User: How can a binder grip a site that mixes greasy side chains, exposed backbone and negatively charged glutamates? The target is a ChrR-like cupin domain-containing protein from Betaproteobacteria, and the binder is a 72-residue minibinder.

Target: MTTAHFNPDGIRWQPFGELPHFAFSILNVDMEQRIADVIFRFDAGQQIVLHRHKALNHTFVVRGEHRIYEEDGSLRESRPTGSYTISPATETPHREGGGEVDAIVLFSMRPGQDDLLYEVIDDAGNLGGTITLSLLAELFAAQRAGEAVAA

Starting binder: RSAMAAVLLRRLAAEDDDANIAFYVRNLFNFFRRHADDAGRPDVRSLRGGFEELLRRNPRARRHYEELVRRA

Predicted starting complex, target first:
């Protein structure tokens, strides 16, 4: 059994490579149950790269307003603090962002048989990369190793 | 921070999907640009050496890399 208490102001945020306007910290990756729990910060007033969610996602807005945008940047949905949403995998790409302040959102992600969590979409509308459960497991191990060294 | 770059380099070494090859190459390219001032650090030097070796062995990765250099 694992218990964590996150102070949102104390989270050690990590960027994902070159991708702007968001950061993350991995809470857990369970390869047996095939569940990844990640906390995201979506920067205020920004929209992240176009992508598809390929997993069943349970989300909870811890702080701020989580905004969901259409591919063209128009607002589709706004989820205030305390929103709990269950979203199936979809072929429809979207963008995400914060509102007037950064949004902090817990994603508990459950991929299908293909282990896919996200598909990144390029400007031509083609697949521009994927993020899988196993990639996240490796990033979690690296995150933990870095924390142990810093201690 | 080089921990993510190390993960991506290992994954690139086994990657066969062209979109993922391009994705990893782009992220590694930008990592080395962002950390140009850290080029002398042993961990950054080792990662760069590994990336250069991989580019020598993987023509698709090398083509994506050369495109990025040309556009930079």
């Amino acid at each position: 059994m694992t218990t964590a208490h996150f102070n949102p102001d104390g989270i050690r945020w990590q960027p994902f490579g070159e991708l702007p306007h968001f950061a993350f910290s991995i809470l857990n990756v369970d390869m047996e149950q095939r569940i990844a729990d990640v906390i995201f910060r979506f920067d205020a007033g920004q929209q992240i790269v176009l992508h598809r969610h390929k997993a069943l996602n349970h989300t909870f807005v811890v702080r701020g307003e989580h905004r969901i945008y259409e591919e063209d940047g128009s607002l589709r949905e706004s989820r205030p603090t305390g929103s709990y949403t269950i979203s199936p995998a979809t072929e429809t790409p979207h963008r995400e962002g914060g509102g007037e302040v950064d949004a902090i959102v817990l994603f508990s992600m459950r991929p299908g048989q293909d282990d896919l969590l996200y598909e990144v979409i390029d400007d031509a509308g083609n697949l521009g990369g994927t993020i899988t459960l196993s990639l996240l497991a490796e990033l979690f191990a690296a995150q933990r190793a870095g924390e142990a060294v810093a201690a | 921070r080089s921990a993510m770059a190390a993960v991506l380099l290992r994954r690139l070494a086994a990657e066969d999907d062209d979109a993922n090859i391009a994705f990893y190459v782009r992220n590694l390219f930008n990592f080395f640009r962002r950390h140009a001032d850290d080029a002398g650090r042993p961990d950054v030097r080792s990662l760069r050496g590994g990336f250069e070796e991989l580019l020598r062995r993987n023509p698709r990765a090398r083509r994506h890399y050369e495109e990025l250099v040309r556009r930079a």

Model: It has to cover the nonpolar surface while finding partners for the polar groups it takes out of water. The site spans a target loop from Q14 to E18, a strand from G128 to T132, and a helix bearing L135, E138 and L139. All structures and outcomes here are computed, and none is confirmed by experiment. Each variant mutates the current lead, initially the starting binder, and is compared with it.

User: If the binder carries V7Y, does binding get stronger?

Model: No, it is predicted to weaken greatly. V7, on the binder's first helix, rests against target E138 and L139. The tyrosine variant cannot be placed reliably, which suggests that the ring is too bulky for this spot.

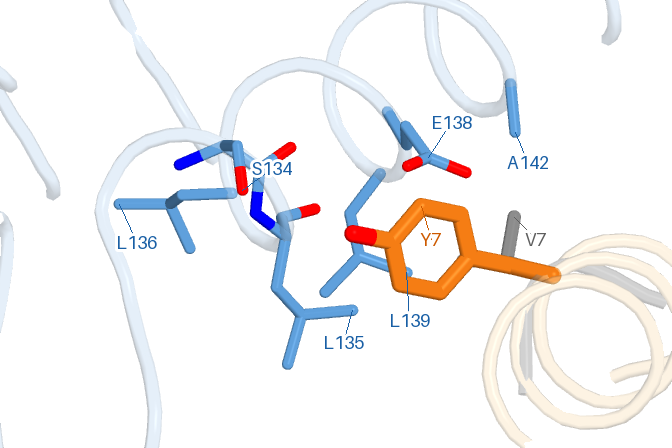
V7Y overlaid on the earlier design's pose near target E138 and L139, with the old side chain gray, the new one orange and target residues blue. In every panel, a dashed line is a polar contact in that particular model; the discussion ignores those that don't recur across predictions.

User: With R11H, is the complex more or less stable?

Model: Less stable, by prediction. From the first helix, binder R11 hydrogen-bonds to target T132 and S134, lies against L135 and forms a salt bridge with E138. Histidine's placement is uncertain, but being shorter and mostly neutral, it probably cannot keep that network.

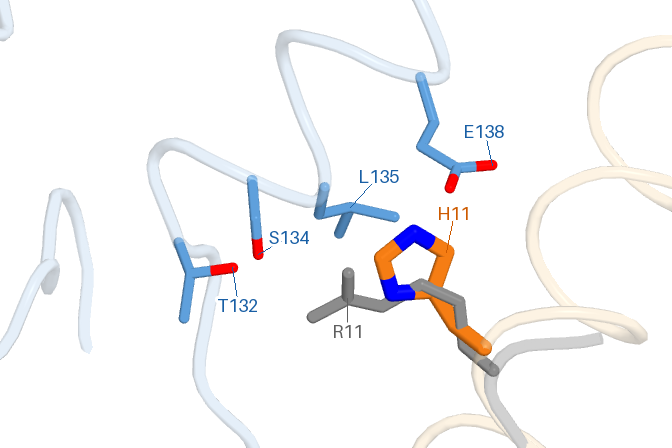
R11H beside target T132, S134, L135 and E138.

User: Is N20H affinity-enhancing, affinity-reducing or affinity-neutral?

Model: Strongly affinity-reducing, as modelled. N20, on the binder's second helix, hydrogen-bonds to both the backbone and side chain of target T130. No dependable arrangement emerges for histidine, whose ring may not reproduce the amide's bonding geometry.

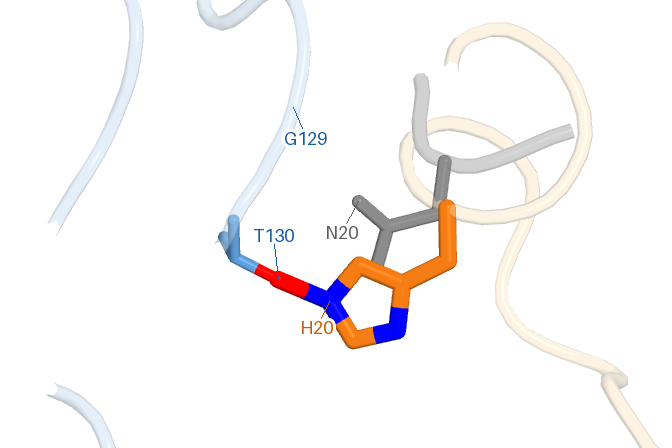
N20H beside target G129 and T130.

User: Which direction does binding move with N20F?

Model: Sharply downward in the prediction. The bound geometry is unresolved, but phenylalanine's side chain cannot replace the hydrogen bonds to target T130, and its bulk may crowd the strand.

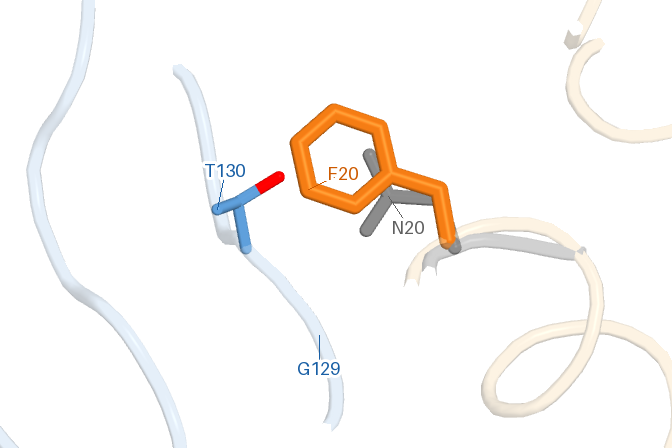
N20F near target G129 and T130.

User: Would N20R make binding stronger?

Model: No, it is expected to weaken. Arginine can donate hydrogen bonds, yet it finds no convincing placement here. It may be too long to meet target T130 as asparagine does.

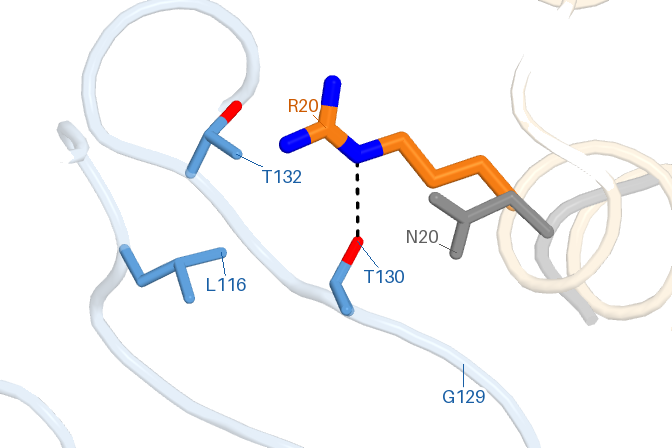
N20R among target L116, G129, T130 and T132.

User: Does R11Y leave the complex more or less stable?

Model: Less stable, as computed. Tyrosine still touches target L135 and E138 and hydrogen-bonds to the backbone of S134 and L135. However, the salt bridge is gone, and binder R34 loses its bond to the backbone of target G17. The new bonds apparently do not make up for these losses.

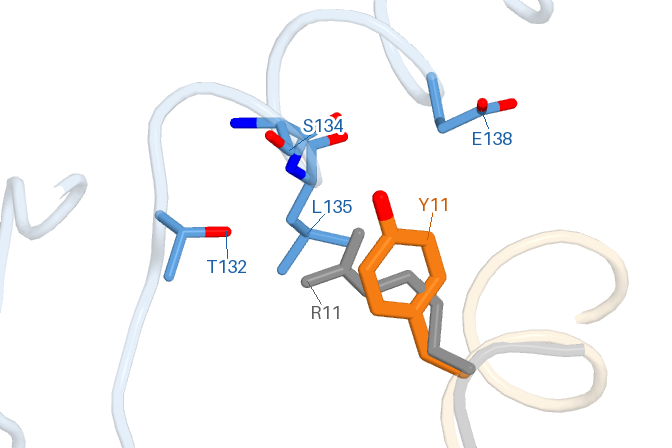
R11Y with target T132, S134, L135 and E138.

User: How would you categorise N30A for affinity?

Model: Affinity-enhancing in the prediction, so this variant becomes the current lead. On the second helix, binder N30 touches and hydrogen-bonds to target E18, while alanine keeps only the packing. Binder R26 also gains a hydrogen bond to the backbone of target G128. A small, helix-favoring residue may seat the helix better, outweighing the lost bond.

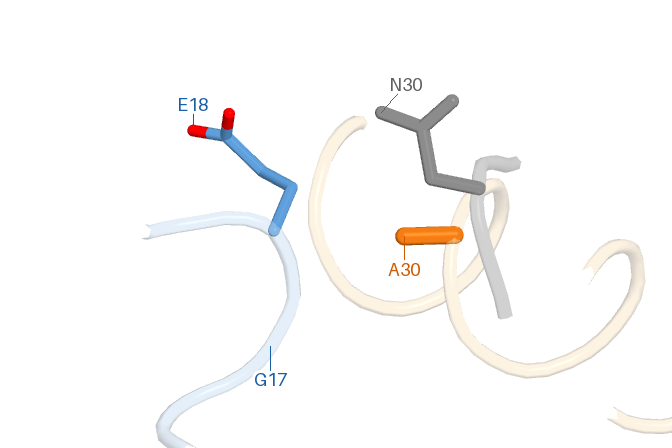
N30A beside target G17 and E18.

User: Which way does binding go with R1S?

Model: Upward, as modelled, and R1S joins N30A in the current lead. Neither residue at this binder loop position holds a lasting contact with the target. Binder M4 gains packing against target Q143, so the effect may be indirect, but the contacts leave the cause unclear.

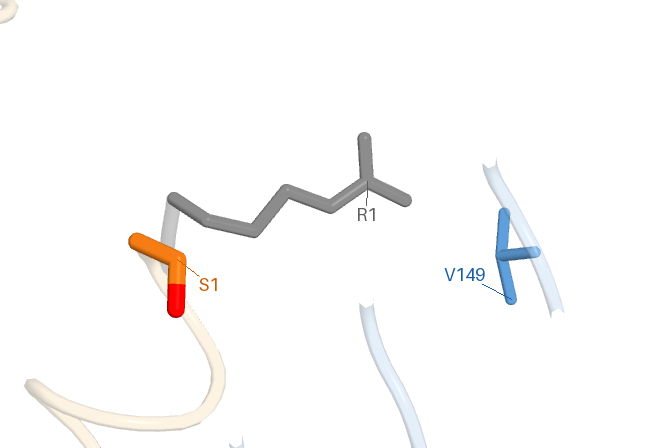
R1S with target V149.

User: If this lead carries N20R, does it bind more strongly?

Model: No, predicted binding is far weaker. Arginine hydrogen-bonds to target T130 but lacks asparagine's bond to its backbone. Binder F23 also leaves target V120, and binder N27 shifts its backbone partner from target E18 to G17. Like the other replacements for binder N20, this suggests that the strand suits a short amide.

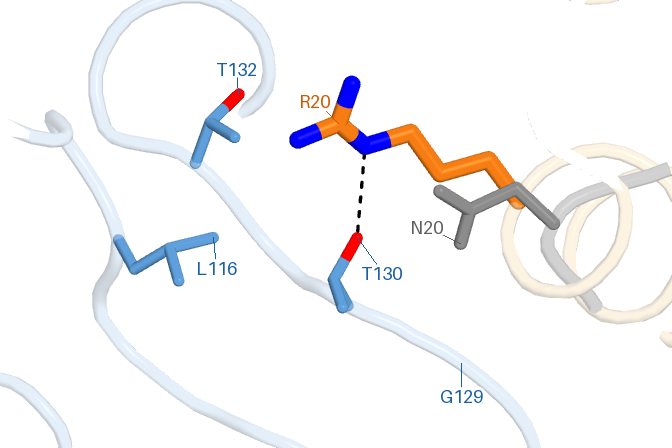
N20R near target L116, G129, T130 and T132.

User: Is the complex more or less stable with R26E?

Model: Less stable, the prediction says. Binder R26, on the second helix, packs and forms a salt bridge with target E18 while bonding to the backbone of G128. Glutamate keeps none of this, and may be repelled by target E18.

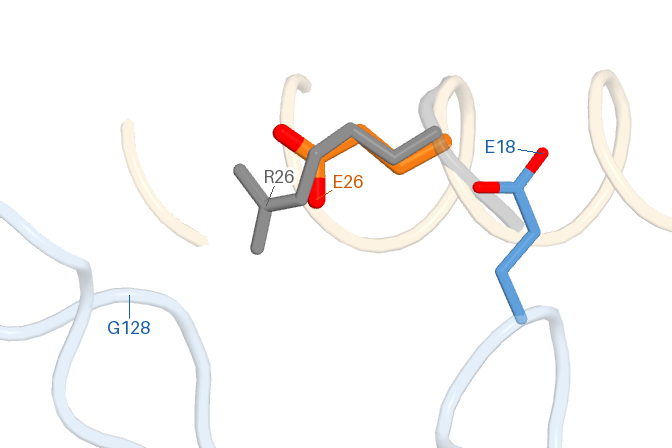
R26E with target E18 and G128.

User: Does R34Y enhance affinity, reduce it or leave it alone?

Model: It is computed to be about neutral, so the lead keeps arginine. Binder R34 reaches from the second helix to the backbone of target G17, whereas tyrosine makes no persistent contact. That hydrogen bond seems dispensable.

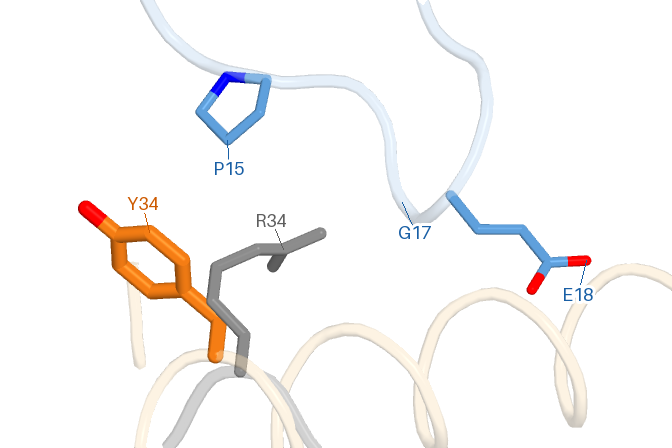
R34Y near target P15, G17 and E18.

User: Where does binding move with F23M?

Model: Upward, by prediction, and F23M is carried forward. On the binder's second helix, phenylalanine contacts target F16, V120, G128, G129 and I131, of which methionine retains F16, G129 and I131. Binder N27 gains packing against target F16 and moves its backbone bond from target E18 to G17, while binder R26 loses its salt bridge. A flexible nonpolar chain may fit this patch better than a rigid ring, despite touching less of it.

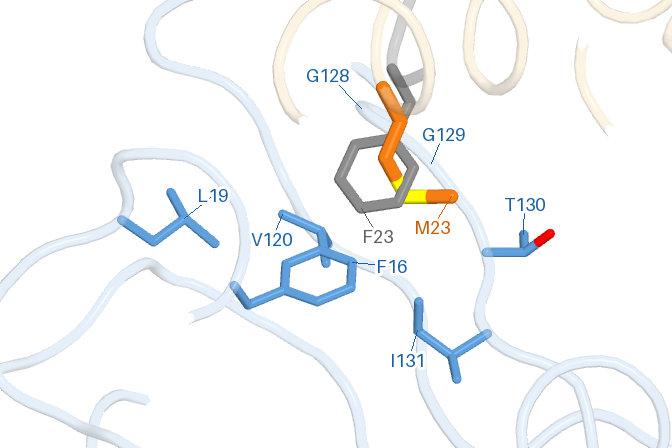
F23M among target F16, V120, G128, G129 and I131.

User: Would binding get stronger with A22G?

Model: No, it is expected to stay about the same, and alanine remains. Neither residue at this second-helix position engages the target consistently, which probably explains the tolerance.

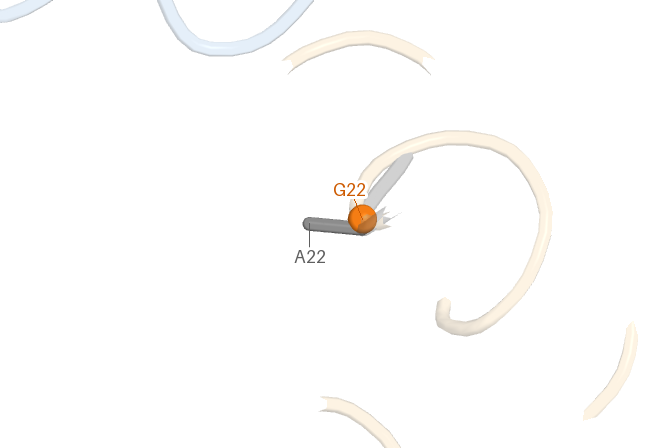
A22G, with no target residue close enough to draw.

User: If F29Y goes in, is the complex more or less stable?

Model: About equally stable, as modelled, so the lead is unchanged. Either ring on the second helix only grazes target E18, and the added hydroxyl seems to gain nothing.

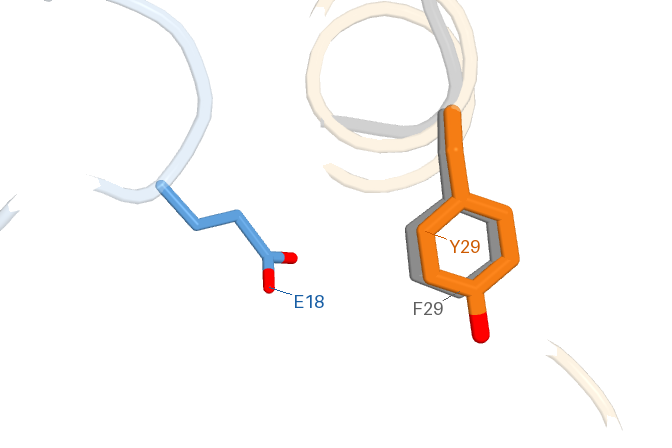
F29Y beside target E18.

User: Which affinity category fits R11M?

Model: Strongly affinity-reducing, by prediction. In the current lead, R11 bonds to the backbone and side chain of target S134, rests on L135 and pairs with E138. Methionine, whose placement is uncertain, offers length without charge. Together with histidine and tyrosine, it suggests that arginine's charged, hydrogen-bonding tip matters.

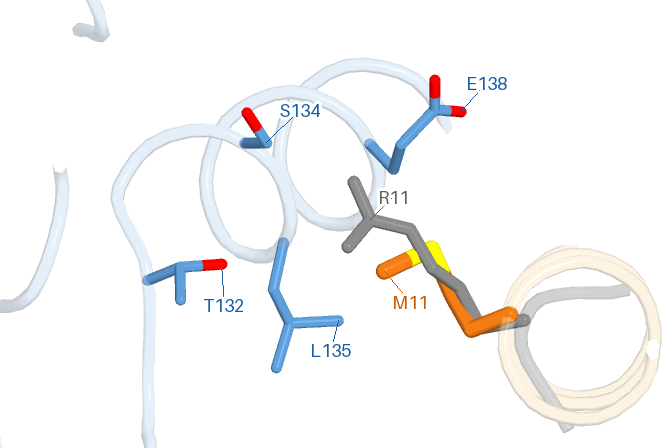
R11M near target T132, S134, L135 and E138.

User: In which direction does Y24I take binding?

Model: Downward, as computed. Binder Y24, on the second helix, only brushes target L135, and isoleucine has no regular contact. Elsewhere, binder M4 loses target F24, and binder R11 loses its bond to the backbone of target S134. The tyrosine may therefore help position the first helix.

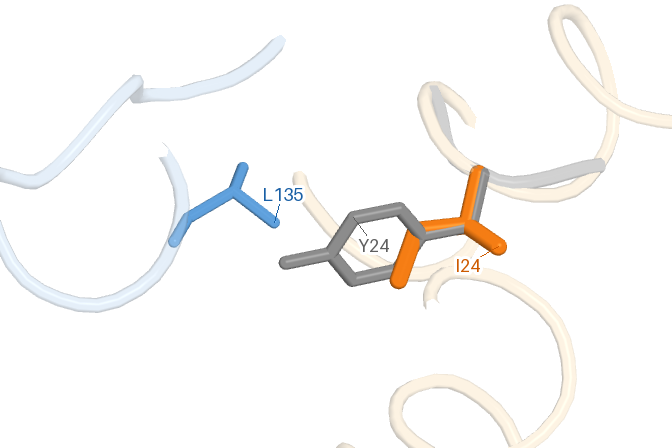
Y24I beside target L135.

User: Does a binder carrying R33A hold on more strongly?

Model: No, predicted binding is about the same, and the mutation is not kept. Alanine gives up the packing and salt bridge that binder R33, on the second helix, makes with target E18. Binder R26 takes over both, which plausibly compensates.

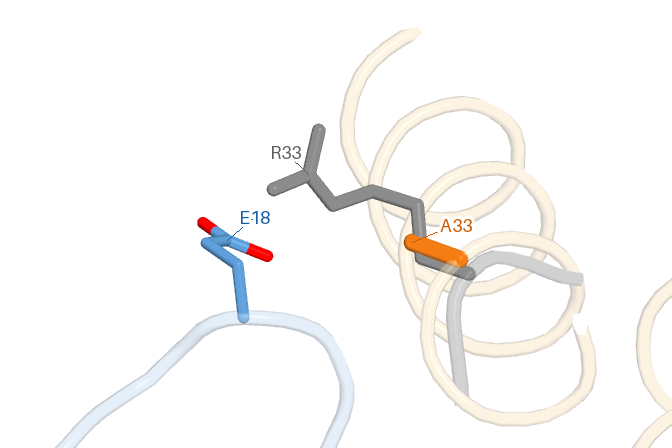
R33A near target E18.

User: Does L8E make the complex more or less stable?

Model: Far less stable in the prediction. Binder L8, on the first helix, lightly touches target L135 and L139, and the glutamate variant has no trustworthy bound arrangement. A charge beside these leucines may be costly to bury, or may disturb the binder's own packing.

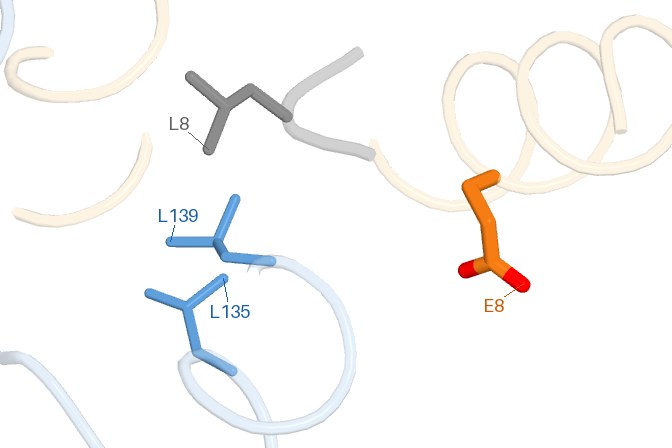
L8E overlaid on the earlier design's pose near target L135 and L139.

User: Which variant ranks best overall?

Model: R1S+F23M+N30A, which is predicted to bind far better than the start and has a confidently modelled interface.

Its sequence: SSAMAAVLLRRLAAEDDDANIAMYVRNLFAFFRRHADDAGRPDVRSLRGGFEELLRRNPRARRHYEELVRRA

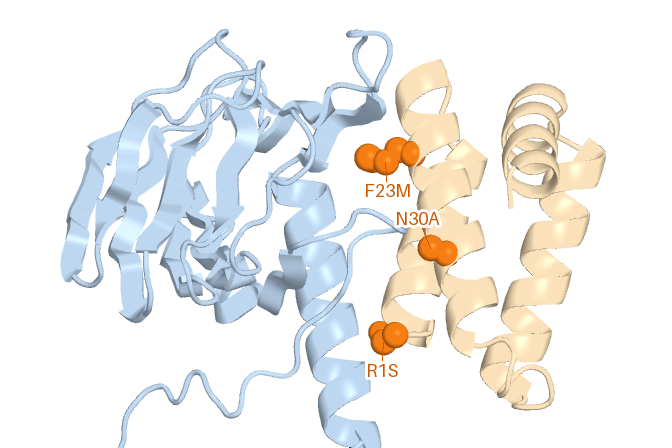
The whole final complex, with the target pale blue, the binder pale orange and the side chains of R1S+F23M+N30A as orange spheres.

User: What does this target want from a binder?

Model: The predictions favor nonpolar packing flanked by precise polar contacts. On the binder's first helix, that means M4 and a compact V7 against target L139, with arginine at 11 linking target S134 and E138. On the second, it means asparagine at 20 for target T130, flexible methionine at 23 against target F16 and I131, and small alanine at 30 beside target G17 and E18. Positive charge near target E18 appears welcome, whether the salt bridge comes from binder R26 or R33. Binder S1 and Y24 are also favored, probably indirectly.

The predictions argue against a bulky ring at binder position 7, negative charge at 8 or 26, larger residues at 20 and loss of the arginine at 11. Binder positions 22, 29, 33 and 34 each tolerate the one mutation tried.